# Mutating an antibody against a recombinase-like protein

The target was a recombinase-like domain-containing protein from Alphaproteobacteria. Its site was a largely hydrophobic helical surface, edged by glutamates and a short loop.

Target sequence: MKKPFIPYNETHQTRCREPDPYENLIGDALEAAFARGATTLGGILPVLVERDIPAPDGGAWSEASLAAELARLAA

Starting antibody Fv: VH: EVQLVESGGGLVQPGGSLRLSCAASGFTFGLSIMHWVRQAPGKGLEWVASIFPVFGLTSYADSVKGRFTISADTSKNTAYLQMNSLRAEDTAVYYCARNVFYISDDSSDADSISYWGQGTLVTVSS VL: DIQMTQSPSSLSASVGDRVTITCRASQSILDELAWYQQKPGKAPKLLIYSVTSLASGVPSRFSGSRSGTDFTLTISSLQPEDFATYYCQQYYSYITFGQGTKVEIK

Predicted starting complex, target first:
């Protein structure tokens, strides 16, 4: 089953929308973090950096910006 | 305020099973990463398992893989630890704990496990 | 796997003393290191995360530092409420705690 954060920017009517590529990158990084037991917010951040996934504004991650992005994606 | 209350501990024979519960209140459960951490009597802390409920992600310590299952019911705001094939070395106080990460104006508590319940005792003995 | 070797295992000190507890990681963990305080019969309480950042409500007499893979918790002037057991914890890969340091009244 695909993750709820499938990363296409468009919502297709009232159906499950196609994945946004950026959200897929975040989801894959979260899966990788949990696979290696890096399961705190501070432990997830290096996984994003290792995978060259920038923060949403194109810059560097902080714990605050990661927390905000995860909260946005969970809404 | 934020509250974590563990339950389900008790005395069980080796090879037996128990299900621990962690009832949470005062926060959005699915946004949090929840952890179980245990402490054997007179010993140090040992991480057991983690769950990120909104994304359905789990992780386990090697010592419990295949025997323990962490889960969550977001409608009941409760995390669970199903413990099967229990051994004497699983005897411990089990803490439910939370990694807070939605504090928008203060990220100081966002990095690691900042909120803990008071624990529930599991004794595995013949 | 990442081992955290904490020392000393116990120490005796008087109110007002400067106390230093060390923790060594078996490999690089960046700044993914926290310190916890635990009193008997109670859950652990987060003191410091990211090596140097004080958690909310923690007194400024607590501080942390890093030199390579060696990490230090310092209590600048020990208070009666500081007699407890202290644990370091890495969260870079899995979650691993040191074995603890018991700080006792002299």
């Amino acid at each position: 089953m695909k993750k709820p954060f499938i990363p296409y920017n468009e919502t297709h009517q009232t159906r499950c929308r196609e994945p946004d590529p950026y959200e897929n990158l975040i989801g894959d990084a979260l899966e990788a973090a949990f696979a290696r037991g890096a399961t705190t917010l501070g432990g997830i951040l290096p996984v994003l950096v290792e995978r060259d996934i920038p923060a949403p504004d194109g810059g560097a991650w902080s714990e605050a910006s990661l927390a905000a992005e995860l909260a946005r994606l969970a809404a | 305020e934020v509250q974590l209350v563990e339950s389900g501990g008790g005395l069980v024979q080796p090879g037996g099973s128990l299900r621990l519960s962690c009832a949470a209140s005062g926060f959005t459960f699915g946004l949090s990463i929840m952890h179980w951490v245990r402490q054997a009597p007179g010993k140090g802390l040992e991480w057991v398992a983690s769950i990120f409920p909104v994304f359905g992600l789990t992780s386990y310590a090697d010592s419990v893989k295949g025997r323990f299952t962490i889960s969550a019911d977001t409608s009941k705001n409760t995390a669970y630890l199903q413990m099967n094939s229990l051994r004497a070395e699983d005897t411990a106080v089990y803490y439910c704990a939370r990694n807070v990460f939605y504090i928008s104006d203060d990220s100081s508590d966002a990095d690691s496990i900042s909120y803990w319940g008071q624990g529930t005792l599991v004794t595995v003995s013949s | 796997d990442i081992q955290m070797t904490q020392s000393p295992s116990s120490l005796s000190a008087s109110v007002g003393d400067r106390v230093t507890i060390t923790c060594r990681a078996s490999q690089s963990i960046l700044d993914e290191l926290a310190w916890y305080q635990q009193k008997p019969g109670k859950a652990p309480k987060l003191l410091i995360y990211s090596v140097t950042s004080l958690a909310s409500g923690v007194p400024s007499r607590f501080s942390g530092s890093r030199s390579g893979t060696d990490f230090t918790l310092t209590i600048s002037s020990l208070q009666p409420e500081d007699f407890a057991t202290y644990y370091c914890q890495q969260y870079y890969s899995y979650i691993t705690f040191g074995q603890g340091t018991k700080v006792e009244i002299k």

All structures and outcomes here came from computation, and no affinity was measured. Numbering ran sequentially along each chain. Antibody residues are marked heavy or light, and each mutant was compared with the reference, the best design up to that point.

## Heavy Ser50His + Phe55Met + Ser112Trp

This mutant was predicted to bind worse than the start. In CDR-H2, heavy Ser50 had hydrogen-bonded to target Thr39, whereas histidine only packed there and against Phe34. Heavy Phe55 had covered target Leu30, Leu70, Leu73 and Ala74; the slimmer methionine reached just Gly27 and Leu30. Heavy Trp112 found no lasting partner to compensate.

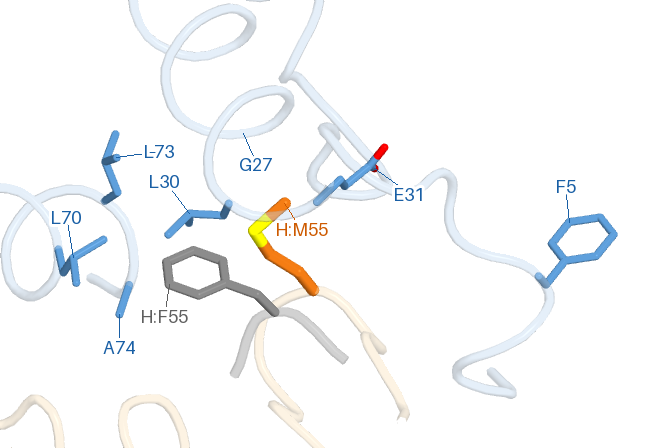
Heavy Phe55Met near target Leu30 and Leu70, with the old side chain gray, the new orange and target residues blue. Dashes in these pictures mark polar contacts in a single prediction; some don't hold up in repeat predictions, and the text doesn't count them.

## Heavy Leu57Tyr + heavy Asp111Thr + light Tyr91Phe

Together, these mutations were expected to reduce affinity. Heavy Tyr57 added a hydrogen bond to the backbone of target Gly27. However, heavy Thr111 in CDR-H3 lost aspartate's hydrogen bonds to target Thr40 and Gly42, and light Phe91 also let go of Gly42. Those losses may have outweighed removing a negative charge beside target Glu63.

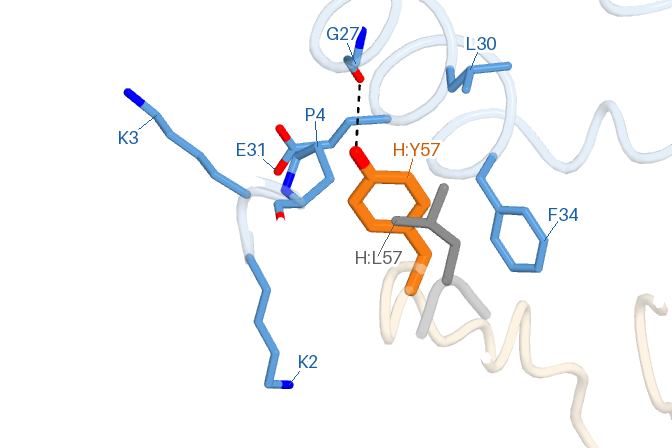
Heavy Leu57Tyr with target Gly27, Leu30, Glu31 and Phe34.

## Heavy Val54Leu + Leu57Ala + Ile103Pro

This combination was predicted to bind far better and became the reference. Heavy Leu54 still touched target Ala74, and heavy Ala57 kept leucine's partners, target Leu30, Glu31 and Phe34. Heavy Pro103 met target Ala67, where isoleucine had made no stable contact.

The antibody shifted, bringing heavy Phe52, Phe55 and Phe101 onto target Leu30, Gly27 and Ile44, respectively, while giving up some contacts with Thr39 and Thr40. The small alanine may have let the aromatic rings settle closer, and proline may have stiffened CDR-H3, but no mutation was tested alone.

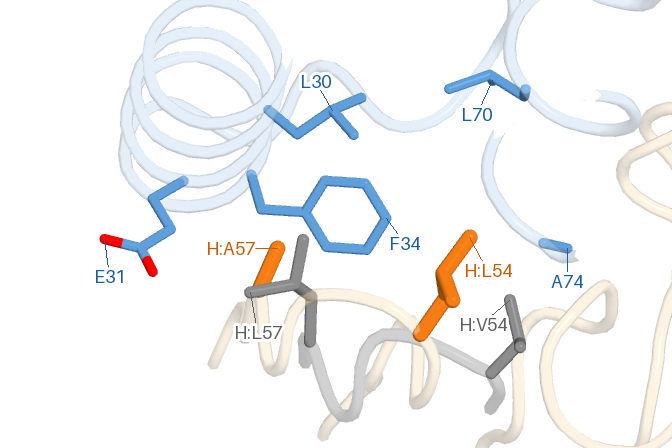
Heavy Leu57Ala + Val54Leu with target Leu30, Glu31, Phe34 and Ala74.

## Light Tyr94Pro

Proline at this CDR-L3 position was expected to reduce affinity sharply. Light Tyr94 had lain against target Arg36 and Gly37, hydrogen-bonding to the backbones of Ala35 and Gly37. Only the packing on target Gly37 survived. Proline has neither a hydroxyl nor a backbone NH, which plausibly explained the missing bonds.

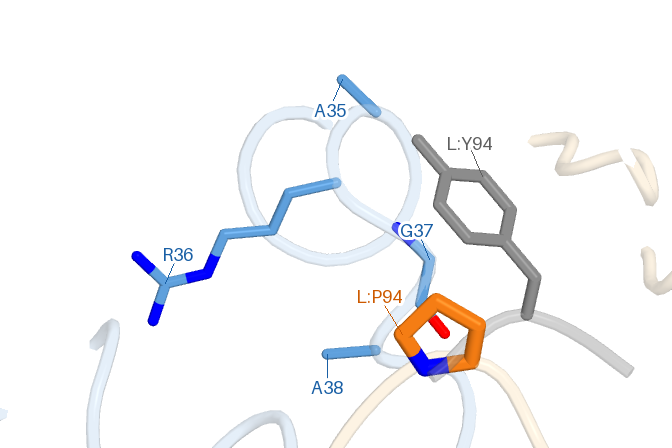
Light Tyr94Pro beside target Ala35, Arg36 and Gly37.

## Heavy Phe55Val + light Ser93Gly

The pair was predicted to bind worse. Heavy Phe55 had by now spanned target Glu23, Gly27 and Leu30; the shorter valine reached Leu30 and Glu31, and its neighbours rearranged. Light position 93 only grazed the target either way, so the lost ring seemed the likelier cause, although glycine could have loosened its loop.

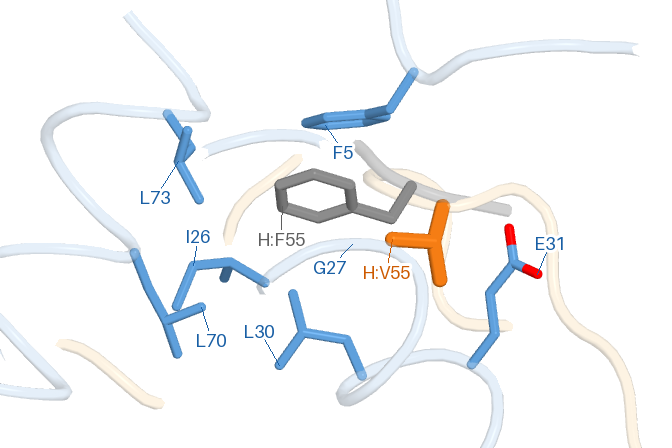
Heavy Phe55Val with target Gly27, Leu30 and Glu31.

## Heavy Ala57Lys + Phe101Asn

These mutations were expected to reduce affinity greatly. Heavy Lys57 kept alanine's partners and formed a salt bridge with target Glu31. But heavy Phe101 had rested on target Leu41, Ile44 and Leu70, and the small, polar asparagine left that hydrophobic patch. Either mutation could have contributed.

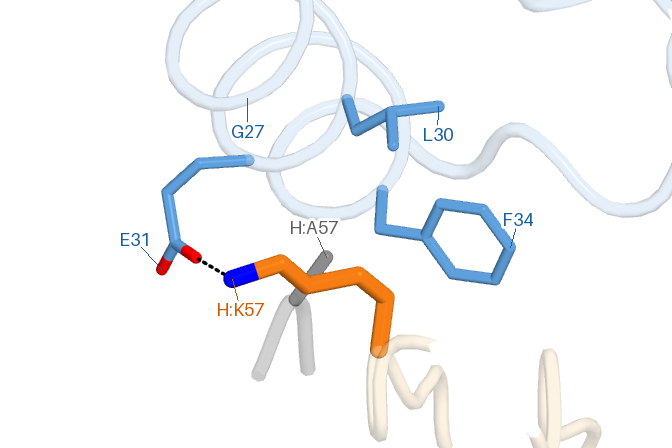
Heavy Ala57Lys with target Leu30, Glu31 and Phe34.

## Heavy Ile51Val

Predicted binding was essentially unchanged, and the reference stayed. Both side chains merely brushed target Phe34, so trimming one carbon apparently mattered little.

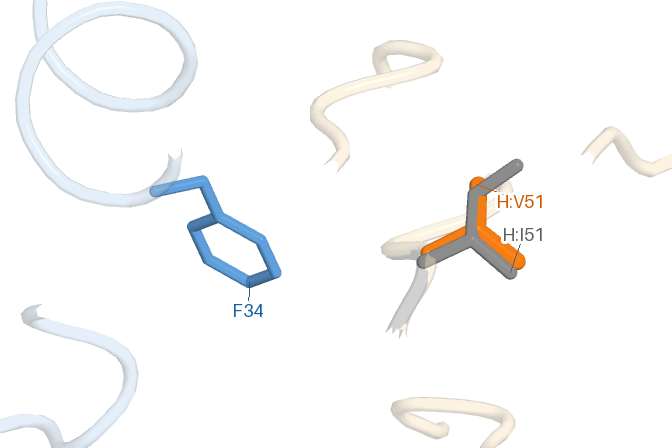
Heavy Ile51Val near target Phe34.

## Heavy Leu54Gly + light Tyr94Arg

Here the antibody was predicted to bind much worse. Without a side chain, heavy Gly54 lost target Ala74. Light Arg94 preserved the backbone bond to target Gly37, but lost tyrosine's bond to Ala35 and its packing against Arg36, an unwelcoming neighbour for another positive charge.

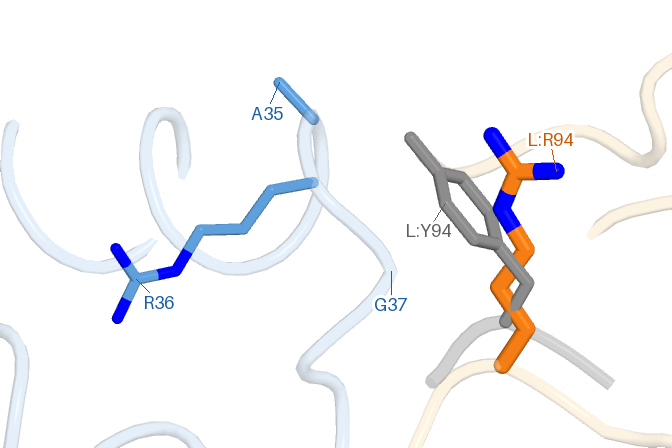
Light Tyr94Arg beside target Ala35, Arg36 and Gly37.

## Light Ser93Lys

This mutation was expected to enhance affinity and was carried forward. Like serine, lysine only skimmed target Arg36 and Gly37, so its own contacts did not explain the gain. The effect may have been indirect: heavy Leu31, Leu54 and Phe55 picked up target Leu70, Leu73 and Ile26, respectively.

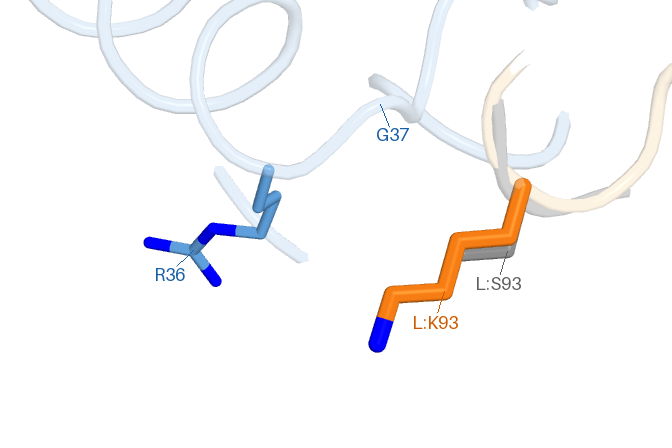
Light Ser93Lys near target Arg36 and Gly37.

## Heavy Leu54Val + light Tyr94Arg

Against the new reference, this mutant was predicted to bind far worse. Heavy Val54 held target Ala74 but fell short of Leu73, while light Arg94 again lost target Ala35 and Arg36. The repetition cast suspicion on the arginine without isolating it.

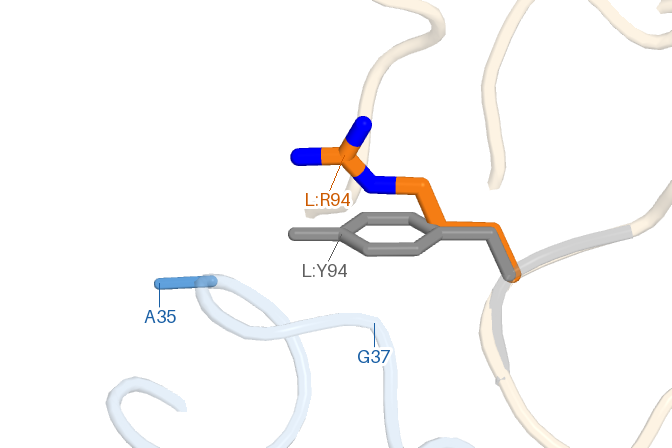
Light Tyr94Arg near target Ala35 and Gly37, with the old antibody laid onto the new pose.

## Heavy Ala57Asp + Pro103Trp

The two mutations were expected to reduce affinity severely. Heavy Ala57 had sat against target Leu30, Glu31 and Phe34, and heavy Pro103 against target Ala67 and Ala68. The mutant could not be placed reliably, so repulsion from target Glu31 and crowding by tryptophan remained conjectures.

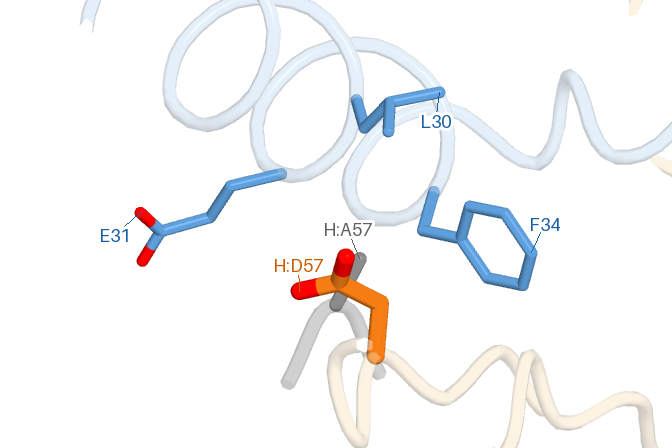
Heavy Ala57Asp with target Leu30, Glu31 and Phe34.

## Heavy Asn99Gln

Glutamine left the expected affinity about the same and was not kept. Heavy Asn99 had no persistent contact, while the longer amide hydrogen-bonded to the backbone of target Thr39. That bond perhaps only repaid the cost of displacing water.

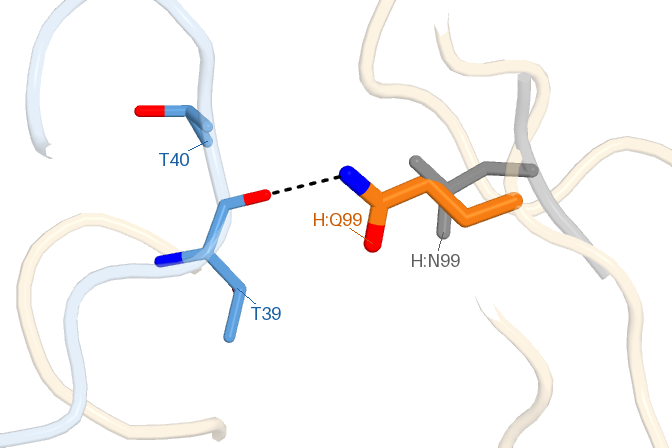
Heavy Asn99Gln beside target Thr39 and Thr40.

## Heavy Phe52Trp

With tryptophan here, the antibody was predicted to bind much worse. Both rings touched target Leu30, Phe34 and Leu70, but heavy Leu31 lost target Leu70 and heavy Phe55 lost target Glu23. The larger ring probably disturbed an already snug fit.

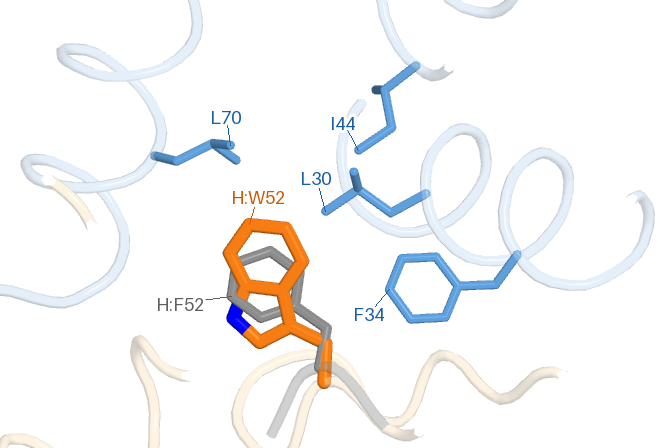
Heavy Phe52Trp among target Leu30, Phe34, Ile44 and Leu70.

## Heavy Ile33Arg + Leu54Trp

This pairing was expected to reduce affinity steeply. Heavy Ile33 had contacted target Phe34, and heavy Leu54 target Leu73 and Ala74. No trustworthy arrangement emerged for the mutant; added charge or bulk may have been ill suited to those nonpolar surfaces.

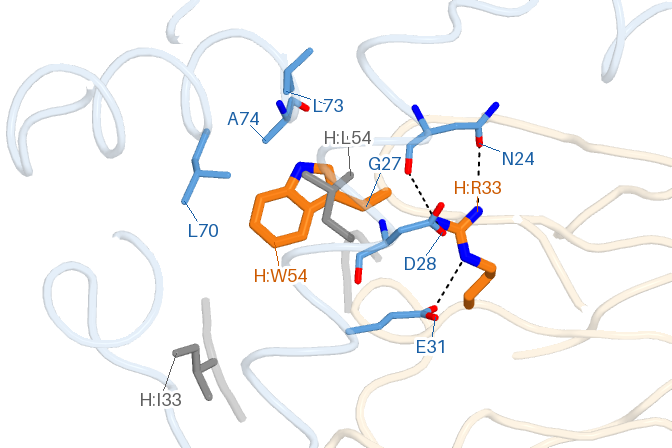
Heavy Ile33Arg + Leu54Trp with target Glu31, Leu70, Leu73 and Ala74.

## Heavy Gly30Lys + Ile33Val

This CDR-H1 mutant was predicted to bind better and replaced the reference. Heavy Lys30 reached target Ala74, where glycine had offered no steady contact, and heavy Val33 retained target Phe34 with less bulk. Lysine's long chain may have extended the packing, though the credit could not be divided.

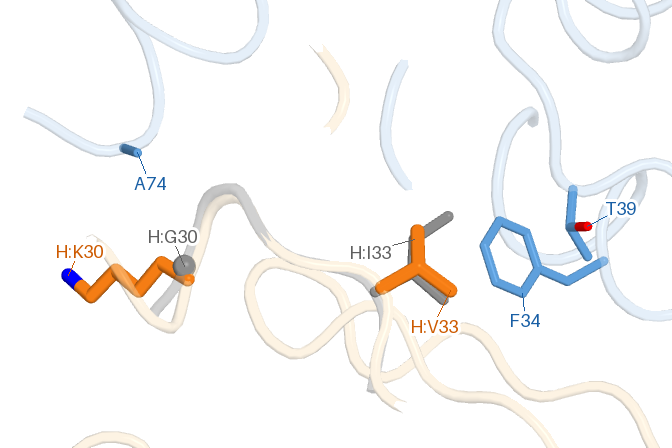
Heavy Gly30Lys + Ile33Val with target Phe34, Thr39 and Ala74.

## Heavy Ala57Lys

On its own, this lysine was predicted to make binding far worse. Alanine's packing on target Leu30, Glu31 and Phe34 gave way to an uncertain placement. Because heavy Phe101 was intact this time, lysine itself appeared poorly tolerated, despite its earlier salt bridge.

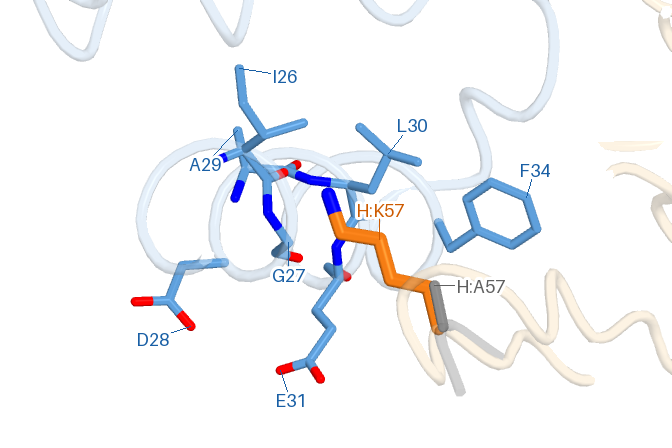
Heavy Ala57Lys near target Leu30, Glu31 and Phe34, with the mutant laid onto the earlier design's pose.

## The resulting antibody and what the target favored

The best design carried heavy Gly30Lys + Ile33Val + Val54Leu + Leu57Ala + Ile103Pro, together with light Ser93Lys. It was predicted to bind far better than the start, with a confidently modelled interface.

Final sequence: VH: EVQLVESGGGLVQPGGSLRLSCAASGFTFKLSVMHWVRQAPGKGLEWVASIFPLFGATSYADSVKGRFTISADTSKNTAYLQMNSLRAEDTAVYYCARNVFYPSDDSSDADSISYWGQGTLVTVSS VL: DIQMTQSPSSLSASVGDRVTITCRASQSILDELAWYQQKPGKAPKLLIYSVTSLASGVPSRFSGSRSGTDFTLTISSLQPEDFATYYCQQYYKYITFGQGTKVEIK

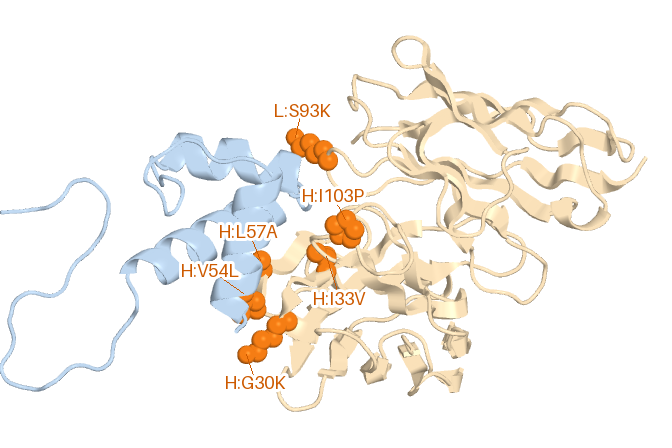
The final complex, with the target pale blue, the antibody pale orange and mutated side chains as orange spheres.

The predictions favored a hydrophobic core of phenylalanines at heavy 52, 55 and 101, covering target Ile26, Leu30, Phe34, Leu41, Ile44 and Leu70. Light Tyr94 anchored the other side through packing and hydrogen bonds from target Ala35 to Gly37, and lysine was preferred next door at light 93. Evidence from combined mutations supported a small alanine at heavy 57, leucine at heavy 54, valine at heavy 33, proline at heavy 103 and lysine at heavy 30.

They disfavored tryptophan at heavy 52, lysine at heavy 57 and proline at light 94. Less directly, they also argued against aspartate at heavy 57, arginine at light 94 and removing the rings at heavy 55 or 101. Overall, close nonpolar fit appeared to count for more than an added hydrogen bond or salt bridge.